Q: A loop proline sits among the many acidic residues of this site on the target, a DUF2591 domain-containing protein from Burkholderiales. The binder is a nanobody.

Target: MKVAELEGALLDYWVARAEFPDMPERAVALKAIPFSSSWQHGGPIIGRALISVLYGPVDSLTEPGYWTGFIRPSDDEGYDGPTQLVAAMRAYVTSKFGHEVPEVSL

Starting nanobody: ELQLVESGGGLVQAGGSLTVSCAASGFTSSNSKVGWSRQAPGKERELVAYISNAGRTRYEDTVKGRFTISRDNAKNTLYLQMNSLKPEDTAMYYCARYDAESGGFAYWGQGTQVTVSG

Here is the predicted structure of the unmutated complex.
Amino acid sequence: MKVAELEGALLDYWVARAEFPDMPERAVALKAIPFSSSWQHGGPIIGRALISVLYGPVDSLTEPGYWTGFIRPSDDEGYDGPTQLVAAMRAYVTSKFGHEVPEVSL
Amino acid sequence: ELQLVESGGGLVQAGGSLTVSCAASGFTSSNSKVGWSRQAPGKERELVAYISNAGRTRYEDTVKGRFTISRDNAKNTLYLQMNSLKPEDTAMYYCARYDAESGGFAYWGQGTQVTVSG
Repeated sequence: MKVAELEGALLDYWVARAEFPDMPERAVALKAIPFSSSWQHGGPIIGRALISVLYGPVDSLTEPGYWTGFIRPSDDEGYDGPTQLVAAMRAYVTSKFGHEVPEVSL
Repeated sequence: ELQLVESGGGLVQAGGSLTVSCAASGFTSSNSKVGWSRQAPGKERELVAYISNAGRTRYEDTVKGRFTISRDNAKNTLYLQMNSLKPEDTAMYYCARYDAESGGFAYWGQGTQVTVSG
């Protein structure tokens, strides 16, 4: 499954996997933590992981309310999301696991 | 090394159709935000379409409904299908990859000329 497509509970699960890499069963228990929709939970990760977030209007095609997250020094193009947190958490997951992750049932 | 090679341009009459192609190497285009820009003589380069790594597409208003961006992941190739072409579509067409660190699209190819007559 492509990380660029992760959202909601699946995205939050993989963020938890990144936060607790030695305890994958803990990520299952922590999947209810809304990293990608609660600033209280996702915001500290942005600061700790030094995630950059760009607002979308960088050209004539970029629509309002679209965000790109990335981590320096990266040769990658960054990761899009409808919110700052979604974009940032996708970038974070990619930095730990690459562009694709295994499918999981939650 | 990253390379983008455009092809498929040519001369076409107004109302006609043309597909331009961009062969990518040095990166996986399906993991990238990639797009097409055009530059007419004496004008600035303008982004006309892009497709995200999640497959989300965007089009400049004057080409919306006439142009279709797509990619073939097996061939690592980006396409722009251009229908109902107008003389104002005459330009050099460039493909590009979004570079988040610079905050914009970067260009590595020489472009392919599309000329619409009539």

How should I read the trials?

A: Every structure and change in binding here is computed, and none is measured. Each trial is compared with the template, the best design so far. Numbering runs sequentially along each chain, not by an antibody scheme.

Q: What do the replacements S30M and R56Q do?

A: They are expected to reduce affinity. In the template, the binder's Ser30 makes a backbone hydrogen bond to target Lys2, while Arg56 in CDR2 forms a salt bridge with target Glu63 and hydrogen-bonds to Tyr66. Losing that positive charge may matter, but the variant has no reliable bound structure.

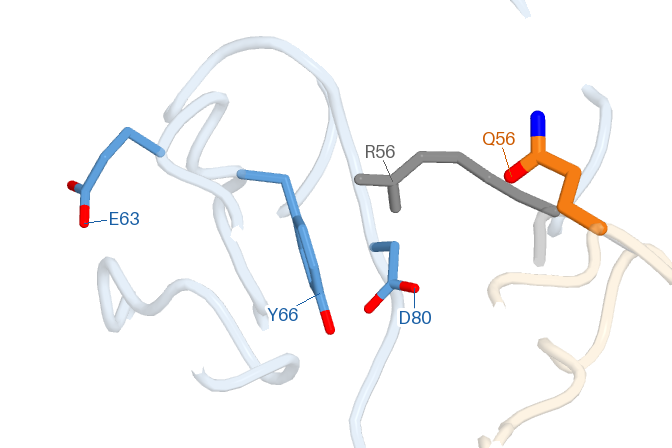
R56Q is shown with the old side chain gray, the new one orange, and target Glu63, Tyr66 and Asp80 blue. In every panel, a dashed line is a polar contact in that particular model; the discussion ignores those that don't recur across predictions.

Q: And S32G with G103A?

A: This pair scores below the template. The binder's Ser32 rests against target Glu77, and its Gly103 grazes target Val58. Glycine removes the serine's side chain, though where the variant sits is uncertain.

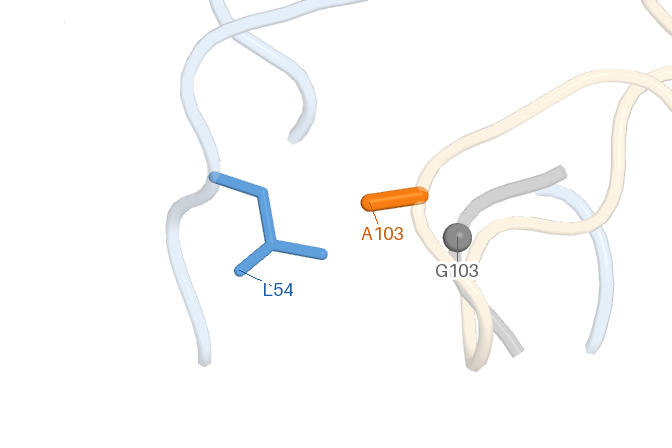
G103A appears beside target Leu54.

Q: How about N31V and A54R?

A: That design is less likely to bind, by the model. The binder's Asn31 lies against target His99, and its Ala54 against target Ala4. Arginine might crowd that spot, but no dependable placement confirms it.

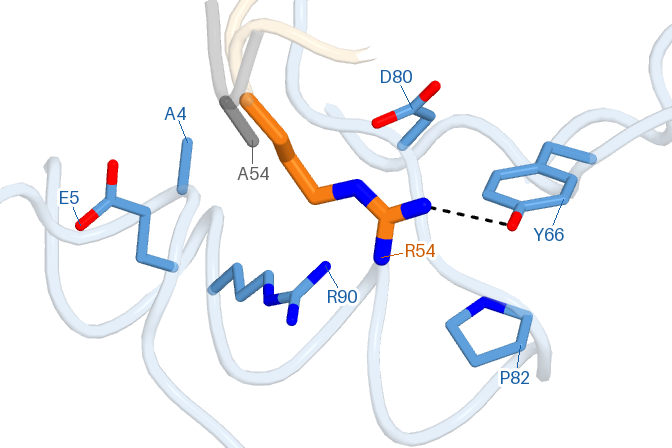
A54R is drawn with target Ala4, Glu5, Tyr66 and Asp80.

Q: What about N31F with Y98H?

A: Predicted affinity falls. These replacements alter the contact with target His99 and a CDR3 tyrosine that skims target Thr68 and Glu77. The new arrangement is unresolved, so contacts cannot explain the loss.

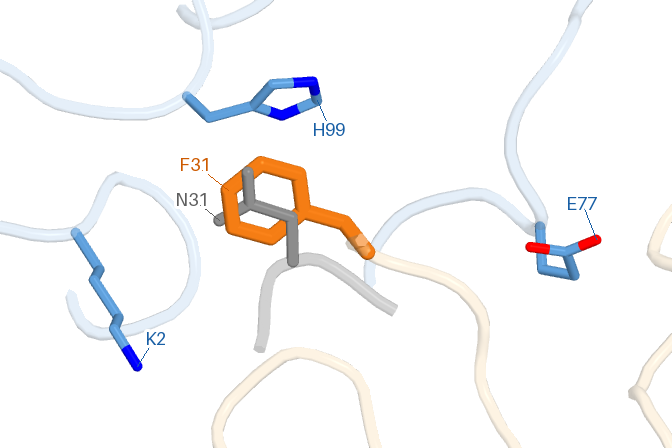
N31F is shown near target Lys2, Glu77 and His99.

Q: And N31P with Y50R?

A: The variant scores below the template. The binder's Tyr50 leans on target Leu61, a hydrophobic partner that may suit arginine poorly, and proline could constrain CDR1. Both ideas are guesses, since the modelled complex is unreliable.

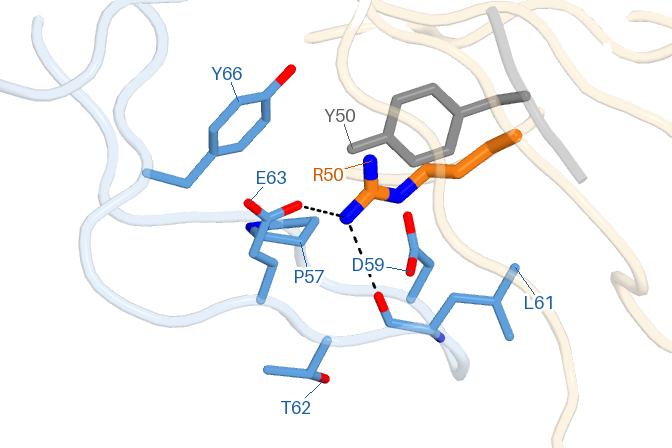
Y50R appears with target Pro57, Asp59, Leu61 and Glu63.

Q: What happens with S30Y and Y50I?

A: They are expected to reduce affinity, so the starting design remains the template. The original residues meet target Lys2 and Leu61. With the variant's position unclear, neither replacement can be singled out.

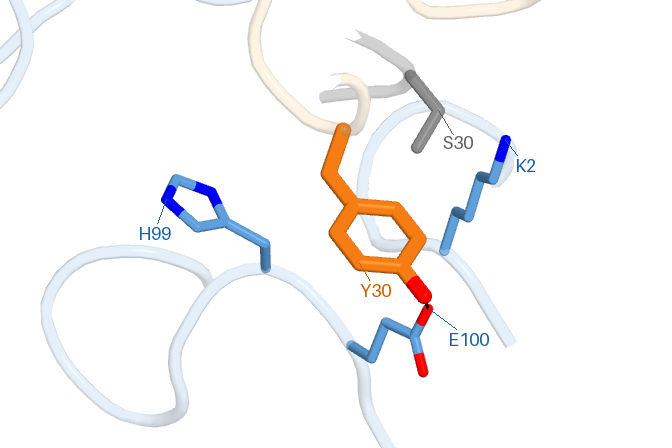
S30Y is drawn beside target Lys2, His99 and Glu100.

Q: How does the trial of S52T and D99K go?

A: It scores above the template, and both replacements carry forward. The binder's Thr52 only brushes target Asp80, as serine does. Its Asp99 has no lasting contact, whereas Lys99 just reaches target Asp76, and the unchanged binder Arg97 gains a salt bridge to that aspartate. Reversing a negative charge beside an acidic loop plausibly helps, though that effect is not isolated.

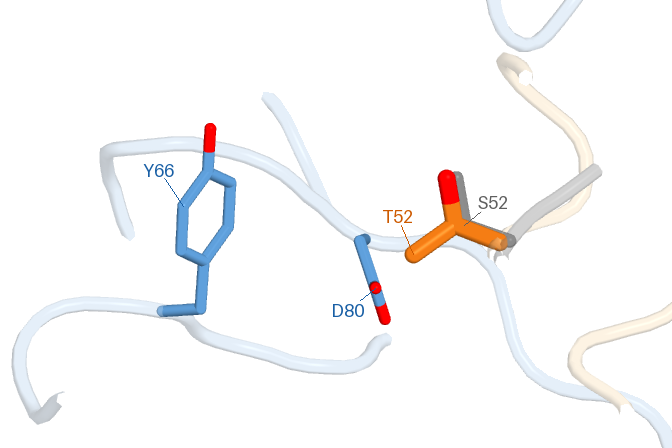
S52T is shown with target Tyr66 and Asp80.

Q: What about R58H and G103K?

A: By the model, this variant is less likely to bind. The binder's His58 touches target Leu61 and Glu63 but lacks arginine's salt bridge to Glu63. Its Lys103 settles against target Leu54, which glycine hardly reaches. The added packing apparently does not make up the difference.

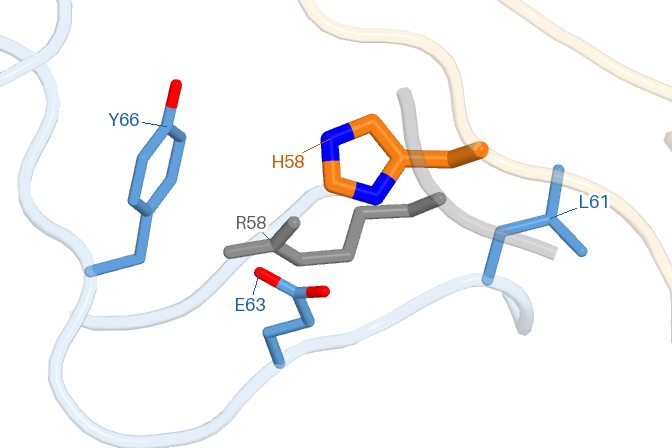
R58H appears among target Leu61, Glu63 and Tyr66.

Q: And K33F with R58L?

A: They are expected to enhance affinity, and they enter the template. The binder's Lys33 gives up a salt bridge with target Asp80, but Phe33 spreads across target Pro57, Thr68, Gly78, Tyr79 and Asp80. Binder Leu58 still touches target Glu63, without the charge pairing. The binder's Thr52 and Phe105 also close in on target Asp80 and Pro57, respectively. Broader packing seems to outweigh the lost salt bridges.

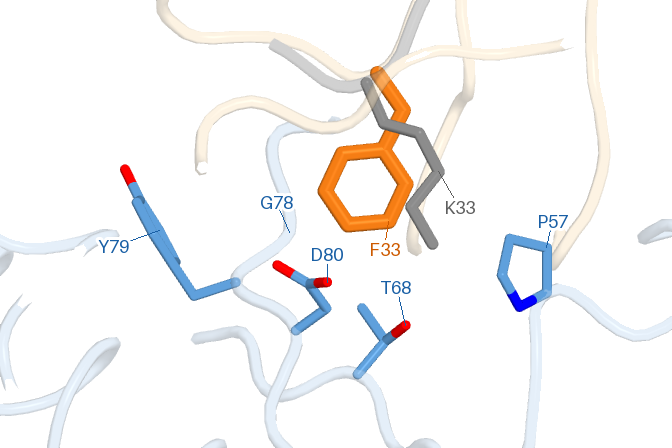
K33F is drawn with target Pro57, Thr68, Gly78, Tyr79 and Asp80.

Q: What do S32Y and G103R do?

A: The design is more likely to bind, by the model, and becomes the template. The binder's Tyr32 covers target Asp76 and Glu77, where serine only grazes Glu77. In place of glycine's faint contacts, Arg103 lies along target Leu54, hydrogen-bonds to the Tyr55 backbone and forms a salt bridge with Asp59. Lysine here shows only the packing, suggesting that arginine's guanidinium group matters.

Binder Tyr50 and Tyr98 also gain hydrogen bonds to the target backbone at Leu61 and Pro57, while binder Phe105 shifts from Pro57 to Val58. Neither replacement can take sole credit.

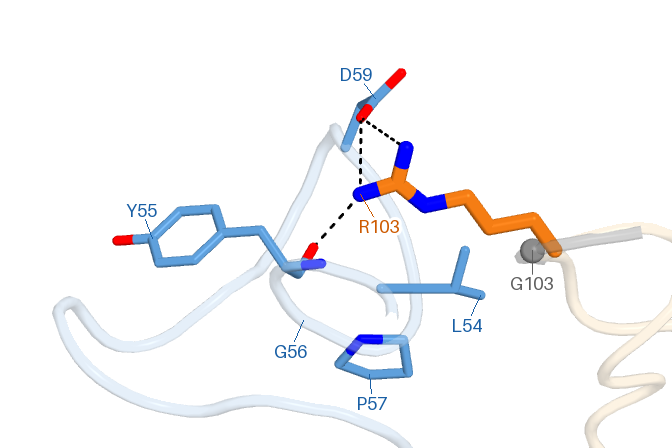
G103R is shown beside target Leu54, Tyr55 and Asp59.

Q: How about G55K alone?

A: It scores far below the template. The binder's Gly55 has no persistent target contact, and the variant cannot be placed reliably. Perhaps CDR2 needs a backbone shape that glycine adopts easily.

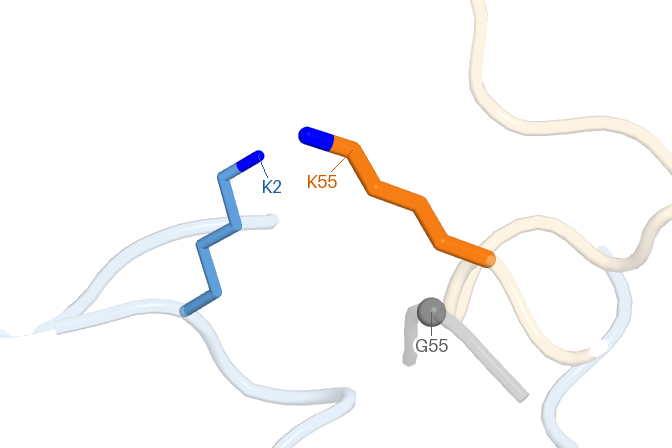
G55K appears with target Lys2.

Q: And F33V?

A: It is expected to reduce affinity sharply, and no convincing complex emerges. Valine is hydrophobic too, but probably too short to span target Pro57, Thr68 and Gly78 through Asp80 as the ring does.

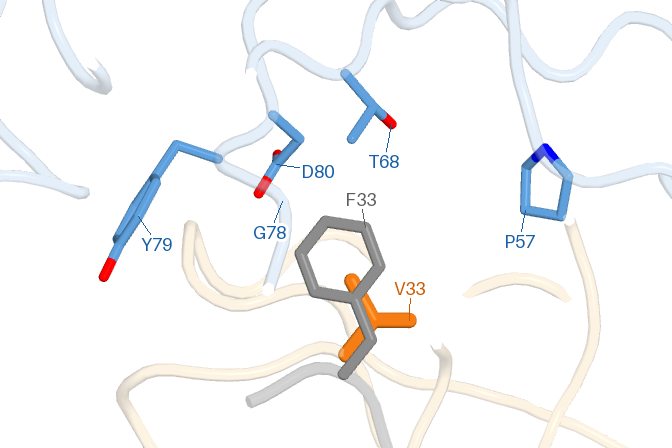
F33V is drawn among target Pro57, Thr68, Gly78, Tyr79 and Asp80.

Q: What does R97Y do?

A: Binding becomes much less likely, by the model. Tyrosine cannot reproduce the salt bridge from binder Arg97 to target Asp76. That is a plausible cause, although the variant's own arrangement is uncertain.

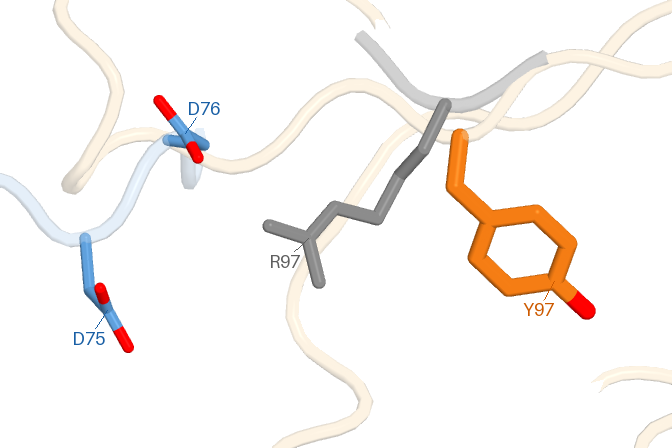
R97Y is laid onto the template's pose beside target Asp75 and Asp76.

Q: How about N31Y?

A: It is expected to enhance affinity and is kept. The binder's Asn31 touches only target His99, while Tyr31 also reaches Lys2 and Glu100 and hydrogen-bonds to the glutamate. A ring with a hydroxyl appears to suit this polar patch. Valine, proline and phenylalanine lack that combination, but their trials include other replacements and an earlier template.

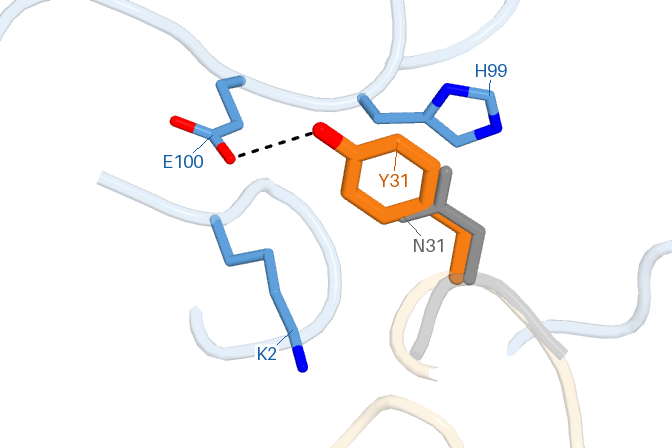
N31Y is shown with target Lys2, His99 and Glu100.

Q: And R97I with G104R?

A: The pair scores far below the template, with no trustworthy bound structure. Isoleucine, like tyrosine, removes the charge facing target Asp76. Arginine also adds bulk where binder Gly104 skims target Pro57 and Val58, so either could contribute.

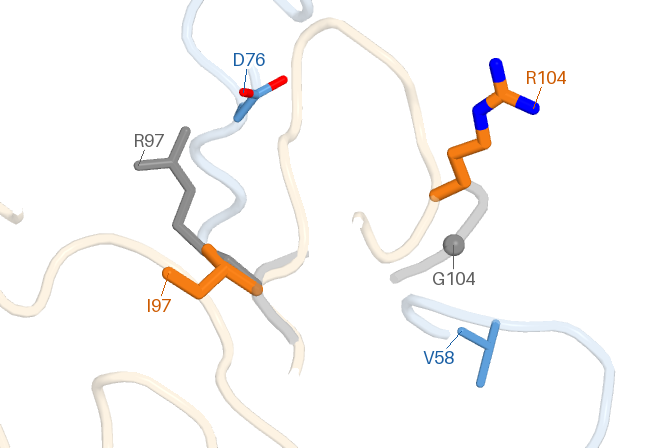
G104R and R97I are laid onto the template's pose near target Val58 and Asp76.

Q: What about Y32N and L58G?

A: They are expected to reduce affinity greatly. In the template, binder Tyr32 rests on target Asp76 and Glu77, and binder Leu58 on target Leu61 and Glu63. Shrinking both probably sacrifices packing, though the new contacts are unknown.

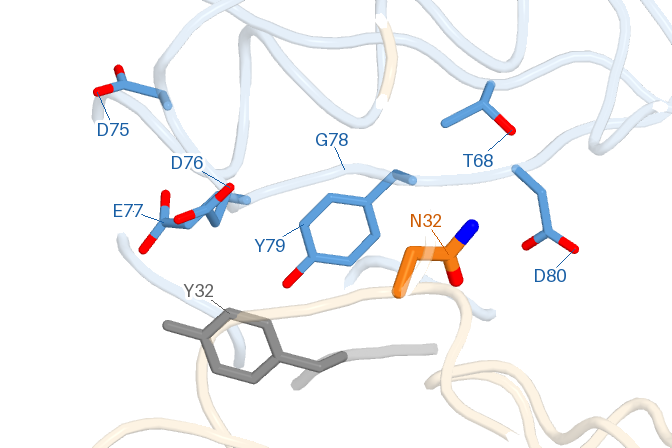
Y32N appears with target Asp75, Asp76, Glu77 and Gly78.

Q: And F33S with R103Q?

A: This design is far less likely to bind, by the model. The binder's Ser33 holds none of phenylalanine's contacts. Its Gln103 stays against target Leu54 but loses the bonds to Tyr55 and Asp59.

Elsewhere, binder Arg97 switches from target Asp76 to Glu77, Arg56 loses a salt bridge to target Asp80, and Tyr98 loses its hydrogen bond to target Pro57. New contacts from binder Thr52 and Glu101 to target Tyr66 and Arg72 apparently cannot compensate.

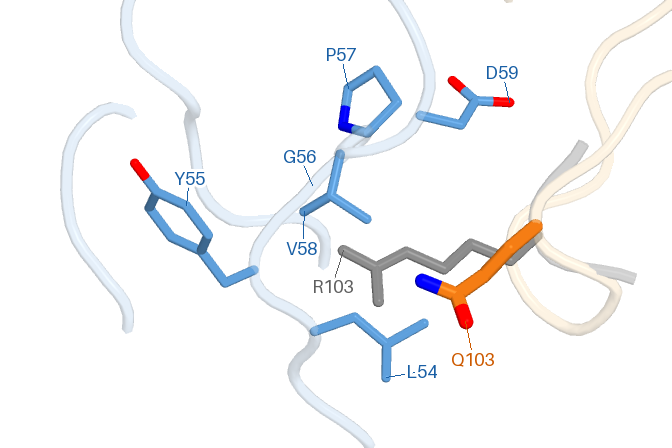
R103Q is drawn beside target Leu54, Tyr55 and Asp59.

Q: Which design comes out best overall?

A: The one carrying N31Y, S32Y, K33F, S52T, R58L, D99K and G103R. It scores far above the start, and its interface is predicted with confidence.

Final nanobody: ELQLVESGGGLVQAGGSLTVSCAASGFTSSYYFVGWSRQAPGKERELVAYITNAGRTLYEDTVKGRFTISRDNAKNTLYLQMNSLKPEDTAMYYCARYKAESRGFAYWGQGTQVTVSG

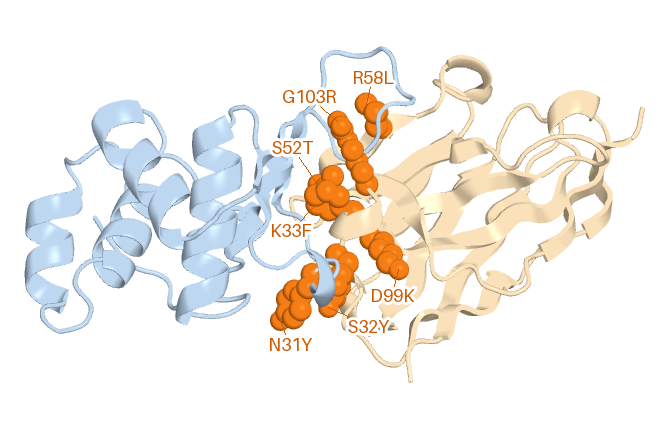
The final complex shows the target in pale blue and the binder in pale orange, with side chains that differ from the start as orange spheres.

Q: What does this target want from a binder?

A: The predictions favor an aromatic CDR1: Phe33 over target Pro57, Thr68 and Tyr79, Tyr31 reaching target Glu100, and Tyr32 against target Asp76 and Glu77. They also favor CDR3 arginines that meet specific acids, Arg97 with target Asp76 and Arg103 with target Asp59. Single replacements support binder positions 31, 33 and 97, while the evidence for Tyr32, Thr52, Leu58, Lys99 and Arg103 comes from pairs.

The predictions argue against shrinking the binder's Phe33, putting a neutral residue in place of Arg97, or replacing Gly55 with lysine. Even on this acidic surface, positive charge seems to help only where it fits, and a well-seated ring may be worth more than a salt bridge.